# Shaping a nanobody against a DUF4177 domain

## The starting interface

The starting design is a 116-residue nanobody (VHH) that lies against a DUF4177 domain-containing protein from Couchioplanes caeruleus, using its framework as well as its three CDR loops. Every structure here is a model, and every verdict on binding is a prediction drawn from a modelled interface.

Target sequence: MTAPRPPRWFSAEDIVHGRVSLAGYPFRYIWINATPSSGFRVTVASGSTVAAMVDMVFTAAEMLEAEGWQVVNFEQDGKVAYLRRPA

Starting nanobody: EVQLVESGGGLVQAGGSLRLSCAASGSISSIDIVGWYRQAPGKQRVVVASILSPDLLLYSNSVKGRFTISRDNAKNTVYLQMNSLKPEDTAVYYCWLIRSLSEQYWGQGTQVTVSS

Modelled complex:
Amino acid sequence: MTAPRPPRWFSAEDIVHGRVSLAGYPFRYIWINATPSSGFRVTVASGSTVAAMVDMVFTAAEMLEAEGWQVVNFEQDGKVAYLRRPA
Amino acid sequence: EVQLVESGGGLVQAGGSLRLSCAASGSISSIDIVGWYRQAPGKQRVVVASILSPDLLLYSNSVKGRFTISRDNAKNTVYLQMNSLKPEDTAVYYCWLIRSLSEQYWGQGTQVTVSS
């Protein structure tokens, strides 16, 4: 019996709420998006859901950058980020 | 280092209100994410509300419209105003701060009990 291959995708919502650990994570490329977790709603001062999704992705990306990850690309107008950890 | 101390918990009748406070000792940056978790008996700790930025507040569906999170930077304090309380809101409420994936801080928790 082998351990399952870990995912490459992580929710920005999970990252900003401290539910993601990358300790011992084996890969050097991941991607994140603003997929809402079940049971959450976002309230923003402007009322823009798109702006909240982008802010959440940027916040999660900055938290990952503090851990040595680097954003290599954004897609979908900032709602998706691709990150690489240098060797 | 940051130490977080909650206050304002207690026993309240259903439909009542409570205001939780979280005083931080030590430096809190404007970019730190702050919020409240709760843990009901026999359940895992779950996020209730958080502030990612002054313009971005997140609430669980179970508390939206009833709870309001706020932050007073001058007092280095985070608040949770809880209105229209229900018995299912009974839990230990924890103040929480995350600065990075490896740097999180928790308060010791304050009990909120809502009687029917």

Residues are numbered sequentially along each chain, without an antibody numbering scheme.

The nanobody's Y37, V47, S50 and W96 gather around target H17, while I33 and L52 rest on target V16. CDR2 and the adjoining framework run alongside target residues 39–45, held by backbone hydrogen bonds. In CDR3, I98 and L101 lean on the target helix carrying M63, L64 and E67.

Each variant is built on the best design so far, called the parent, and compared with it. Substitutions are always in the nanobody.

## CDR2 and CDR3 against the target helices

Q: What does L57I/I98L do to the starting design?

A: It is expected to be a much weaker binder, and the parent stays. In the parent, CDR2's L57 forms a backbone hydrogen bond with target T43, and CDR3's I98 rests on target M63. The variant cannot be placed reliably, so its contacts are unknown. Leucine and isoleucine differ only in where they branch, which suggests that shape matters at one or both sites.

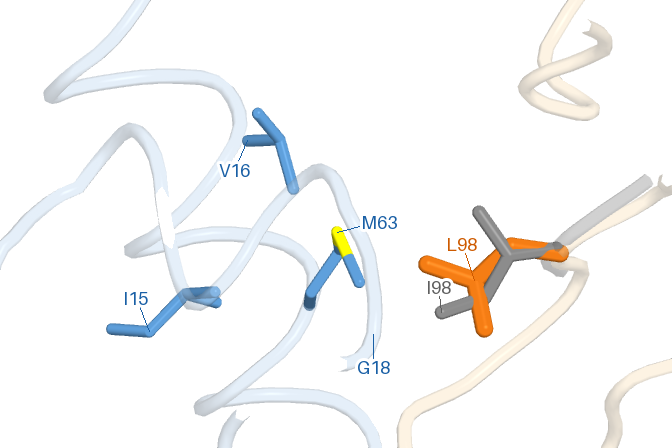
I98L near target I15, V16, G18 and M63, with the old side chain gray, the new one orange and target residues blue. Only one of the repeated predictions is pictured each time, with dashes for its possible hydrogen bonds; the description keeps to bonds found in a majority of the models.

Q: How does S53A/L56F fare in CDR2?

A: It scores far below the parent and is dropped. S53 only grazes target D55, whereas L56 fits against target A52 and D55. No dependable complex emerges for the variant. A rigid phenyl ring may be too bulky for the leucine's place, though the loss of the serine hydroxyl cannot be cleared of blame.

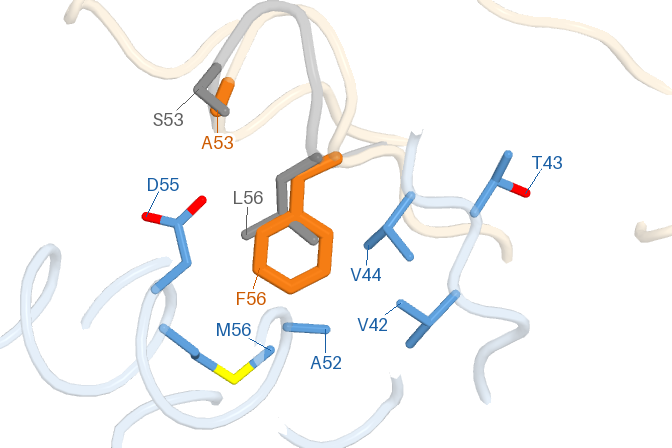
S53A/L56F with target V42, T43, V44, A52, D55 and M56.

Q: What about S53Y/I98L?

A: This pair outperforms the parent in silico and replaces it. Y53 brushes target D55, much as serine did. L98 keeps the contact with target M63 and also reaches V16 and G18, perhaps because leucine branches farther from the backbone. Elsewhere, L52 gains target T59 and L101 gains target L22. The packing is broader, but this comparison cannot divide the credit between the substitutions.

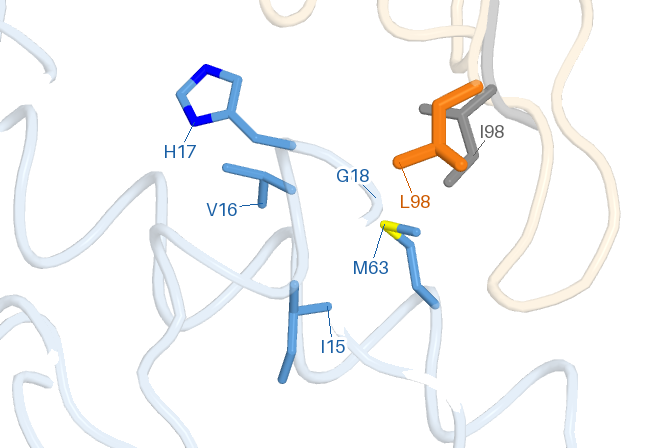
I98L among target I15, V16, H17, G18 and M63.

## Around target V16, H17 and T43

Q: What follows from S50N/L57H, both in CDR2?

A: The result is a large predicted loss, so neither is kept. The parent's S50 hydrogen-bonds to target H17, and its L57 now just skims target V44. The variant has no trustworthy pose. Asparagine can also form hydrogen bonds, but its extra length may not fit the close surroundings of H17. The ring introduced at 57 is another possible cause.

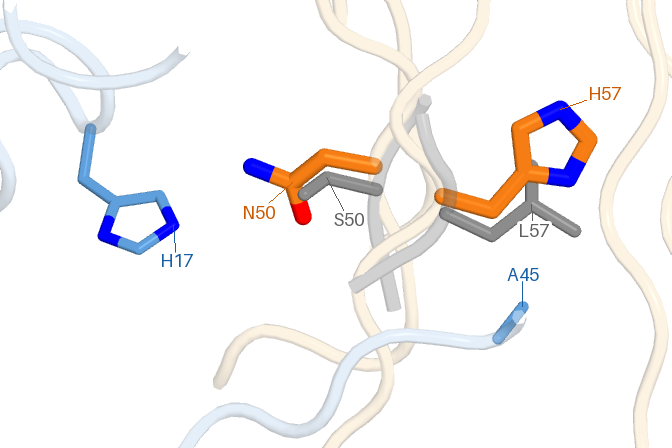
S50N/L57H with target H17 and A45.

Q: How does I33R/L57F compare with the parent?

A: It underperforms badly in silico and is set aside. CDR1's I33 lies on target V16, while L57 has only its light touch on target V44. The model finds no convincing arrangement for the variant. Arginine would bring a long, charged side chain to a nonpolar contact, a plausible mismatch, although the phenylalanine may contribute too.

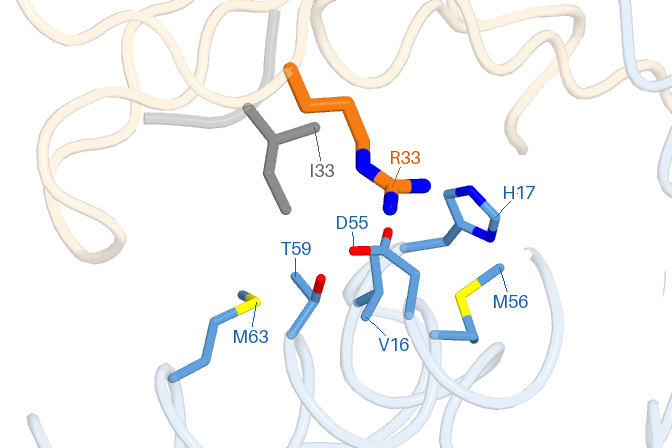
I33R near target V16, H17, D55, M56, T59 and M63.

Q: And L57F on its own?

A: It is predicted to be harmful, though less so than the pair, and the parent stands. The nanobody shifts on the target. F57 lies against target A45 and makes a backbone hydrogen bond with target T43. The nanobody's D55 gains a backbone bond to target A45, while S50 and L56 add packing on target H17 and V42, respectively.

In exchange, I33 and L52 both leave target V16, and L52 also leaves target T59. Those contacts appear to be worth more than the new ones. The milder loss also implies that I33R added harm in the previous variant.

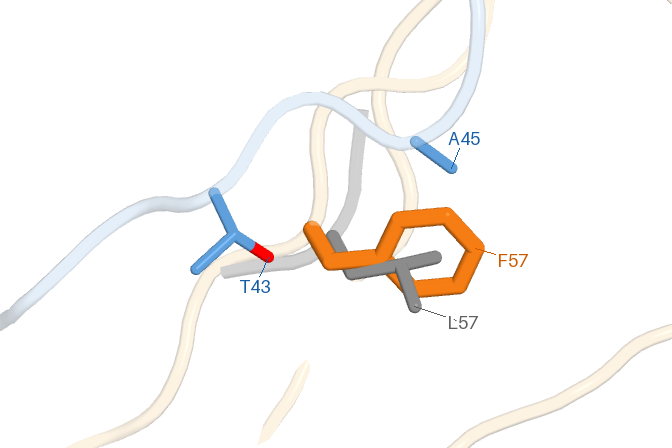
L57F beside target T43 and A45, with the old binder laid onto the new pose.

## CDR3 beside target M63

Q: What happens with S100M/L101I?

A: The prediction is a much weaker binder, which is not carried forward. In the parent, S100 lightly touches target M63 and E67, and L101 nestles among target L22, M63, L64 and E67. The variant's placement is too uncertain to read. Methionine may crowd the helix, or isoleucine may alter the fit next door.

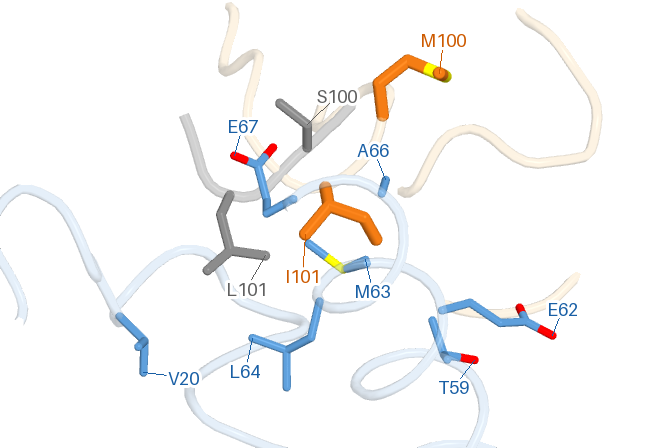
S100M/L101I laid onto the earlier pose, near target V20, T59, E62, M63, L64, A66 and E67.

Q: What is the effect of L98N?

A: It scores below the parent, so leucine stays. Asparagine trades the packing on target V16, G18 and M63 for a hydrogen bond to the V16 backbone. L56 picks up target V44, but Q104 loses its hydrogen bond to the target G18 backbone. A polar bond here seems a poor replacement for nonpolar packing.

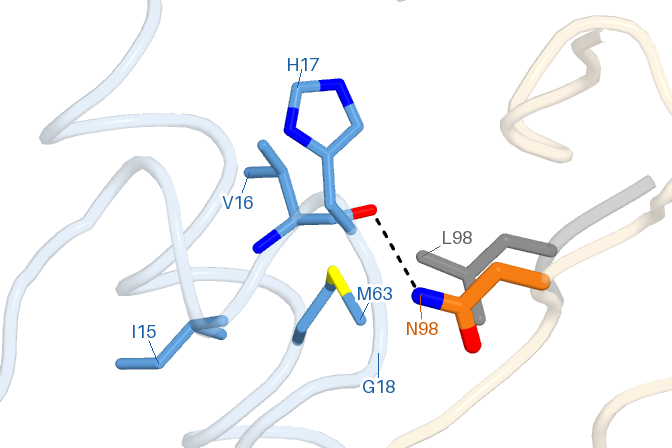
L98N with target I15, V16, H17, G18 and M63.

## The CDR1 and CDR2 side of the interface

Q: What does Y53S, a return to the starting residue, do?

A: It brings a predicted loss, and tyrosine is retained. Y53 only grazes target D55, and S53 makes no lasting contact at all. This isolates the tyrosine as useful alongside L98, although so faint a contact hardly explains why.

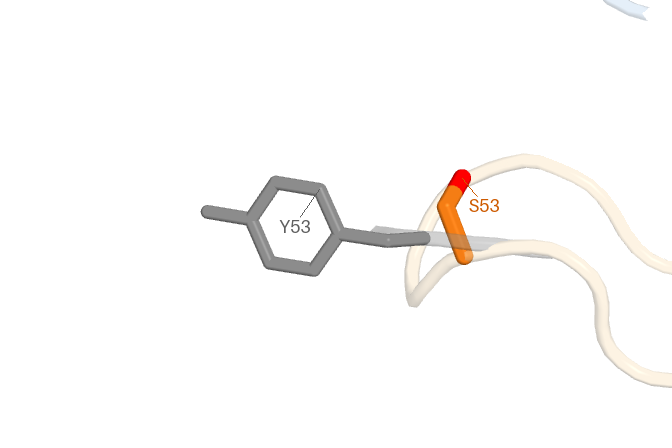
Y53S, with no target residue close enough to be drawn.

Q: How does L58V/S100R turn out?

A: It falls far below the parent in silico and is discarded. CDR2's L58 lightly touches target H17, T43 and M56, as CDR3's S100 does target M63 and E67. No reliable pose is found for the variant. Valine may leave a gap, or arginine may be too large for position 100, despite the opposite charge of target E67 nearby.

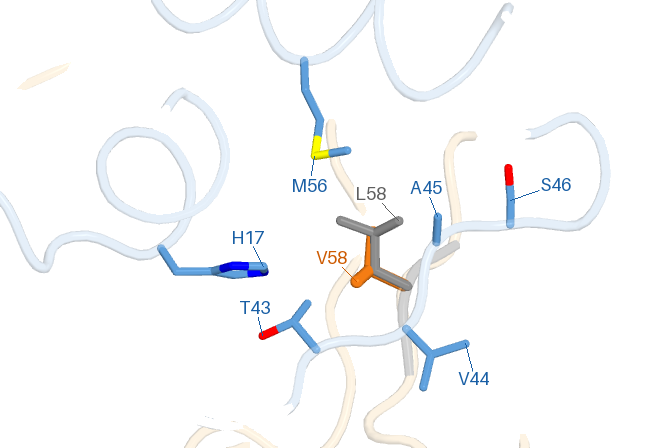
L58V laid onto the earlier pose, among target H17, T43, V44, A45, S46 and M56.

Q: What comes of I31R in CDR1?

A: This variant is expected to be a stronger binder and becomes the parent. Neither isoleucine nor arginine holds a steady contact with the target, so direct contacts do not account for the gain. Longer-range attraction to the acidic target E62 is one possibility.

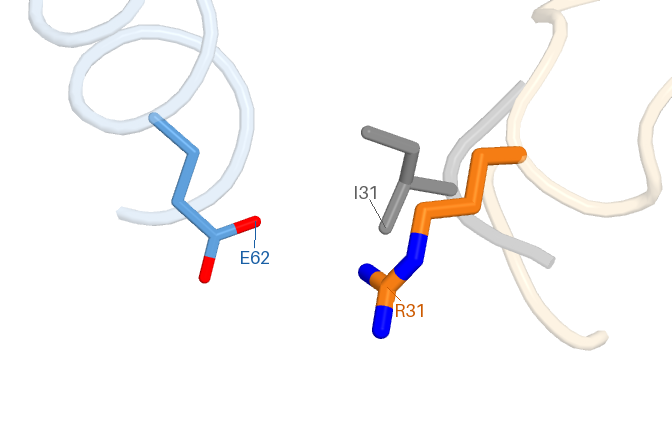
I31R and target E62.

## CDR3 and the end of CDR2

Q: What does E103S change?

A: It is predicted to be harmless but no improvement, so the parent keeps glutamate. This CDR3 position makes no persistent target contact with either side chain, which fits the small consequence of removing its charge.

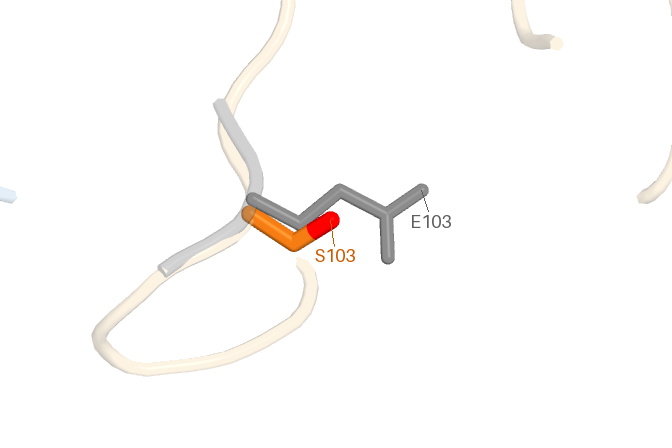
E103S, with no target residue within drawing range.

Q: How about Y59A/L101I?

A: The pair scores about level with the parent and is not adopted. CDR2's Y59 rests on target T43, whereas A59 merely brushes target R41. I101 keeps target M63, L64 and E67 but loses L22. Both positions seem to allow some latitude, unless their effects cancel. That points toward S100M as the trouble in the earlier S100M/L101I, though the parent has since changed.

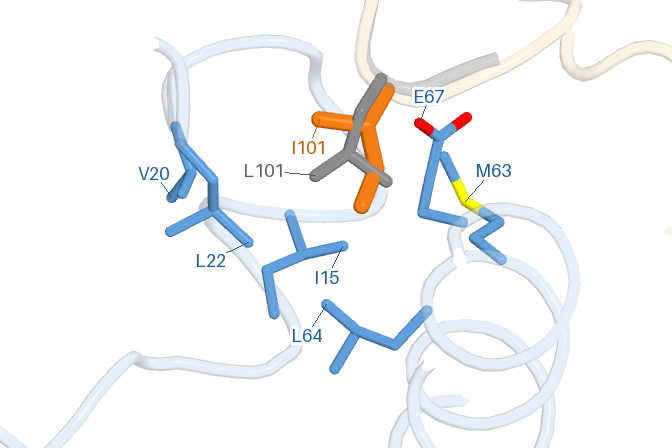
L101I with target I15, V20, L22, M63, L64 and E67.

Q: What is the outcome of L98D?

A: It is predicted to be very harmful and is rejected. The parent's L98 covers target V16, G18 and M63, and with aspartate there the model cannot settle on a complex. Burying a charge against this largely nonpolar patch is probably costly, which would explain why aspartate does worse against its parent than neutral asparagine did.

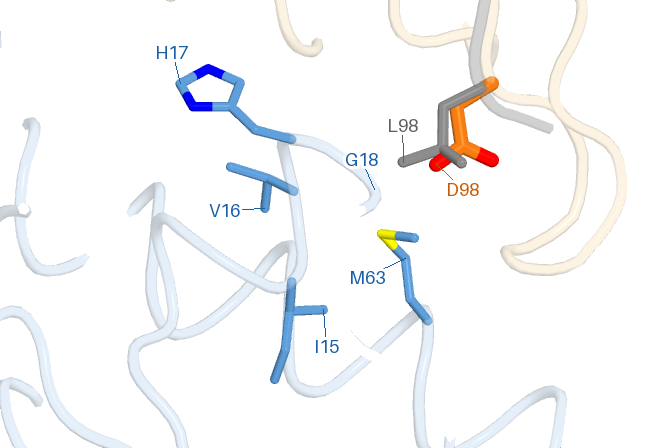
L98D laid onto the earlier pose, near target I15, V16, H17, G18 and M63.

## The loops facing target T43 and E62

Q: Where does P54Y/L57A in CDR2 leave the design?

A: It gives a predicted gain and takes over as the parent. Position 54 has no steady target contact before or after, and A57 skims target T43 and V44 just as leucine did.

The differences lie elsewhere. R31 forms a salt bridge with target E62 and Y53 settles on target T59, while L52 loses target T59, L58 loses target V42 and L101 loses target M63. Removing proline's constraint or trimming the side chain at 57 may let the loops reseat, but neither substitution is tested alone.

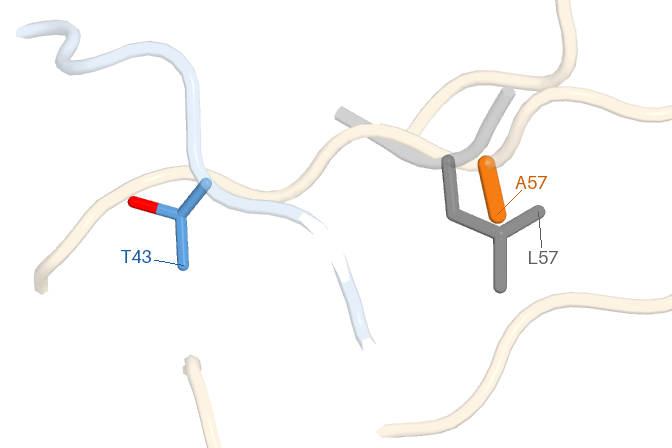
L57A beside target T43.

Q: What does R31Q/S100Y do?

A: It underperforms by a wide margin in silico, leaving the parent in place. R31 pairs with target E62, and S100 sits lightly against target M63 and E67. The variant yields no credible pose. Neutral glutamine cannot make the salt bridge, and tyrosine may crowd the helix. Either could contribute.

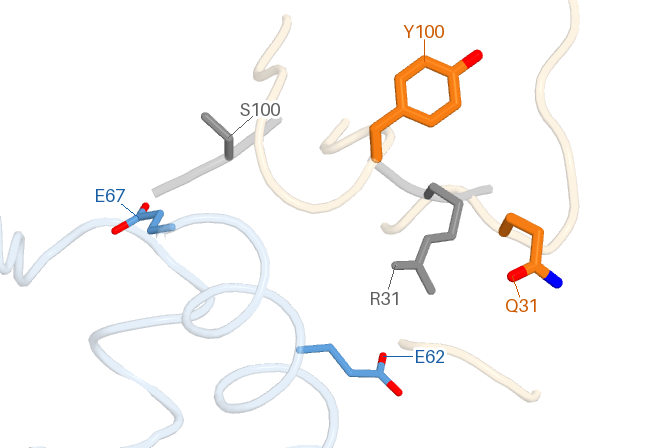
R31Q/S100Y with target E62 and E67.

## The whole interface

The best design carries I31R/S53Y/P54Y/L57A/I98L. It scores far above the starting design, and its interface is modelled with confidence.

Final nanobody: EVQLVESGGGLVQAGGSLRLSCAASGSISSRDIVGWYRQAPGKQRVVVASILYYDLALYSNSVKGRFTISRDNAKNTVYLQMNSLKPEDTAVYYCWLLRSLSEQYWGQGTQVTVSS

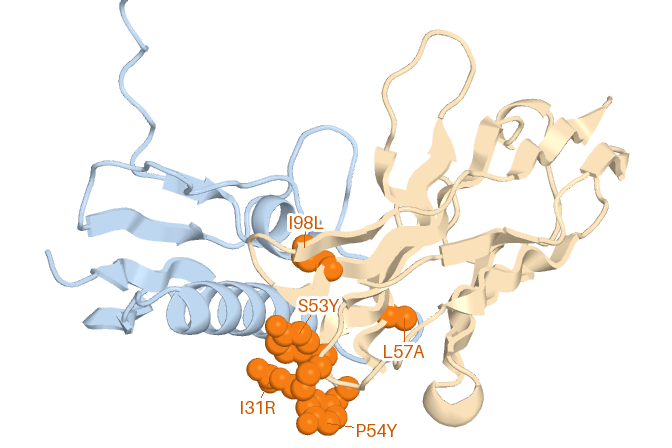
The whole final complex, with the target pale blue, the binder pale orange and side chains that differ from the start as orange spheres.

The predictions favor a binder that covers target V16, H17 and G18. Nonpolar I33, L52 and L98 meet V16, while Y37, V47, S50 and W96 surround H17, and Q104 bonds to the G18 backbone. Position 98, which also reaches target M63, gives the clearest lesson: leucine suits it, a polar amide costs, and an acid costs far more.

Around this core, the models favor arginine at 31 facing target E62 and tyrosine at 53 against target T59. Aliphatic side chains serve at 56, on target A52 and D55, and at 101, near target E67. Framework residues V47, S60 and N61 support the interface at target F40 and R41.

The predictions argue against charge at 33 or 98 and a bulky ring at 57, where the best design has alanine. They also lean toward keeping serine at 100 and 50 and leucine at 56 and 58, although those positions are only ever changed alongside another.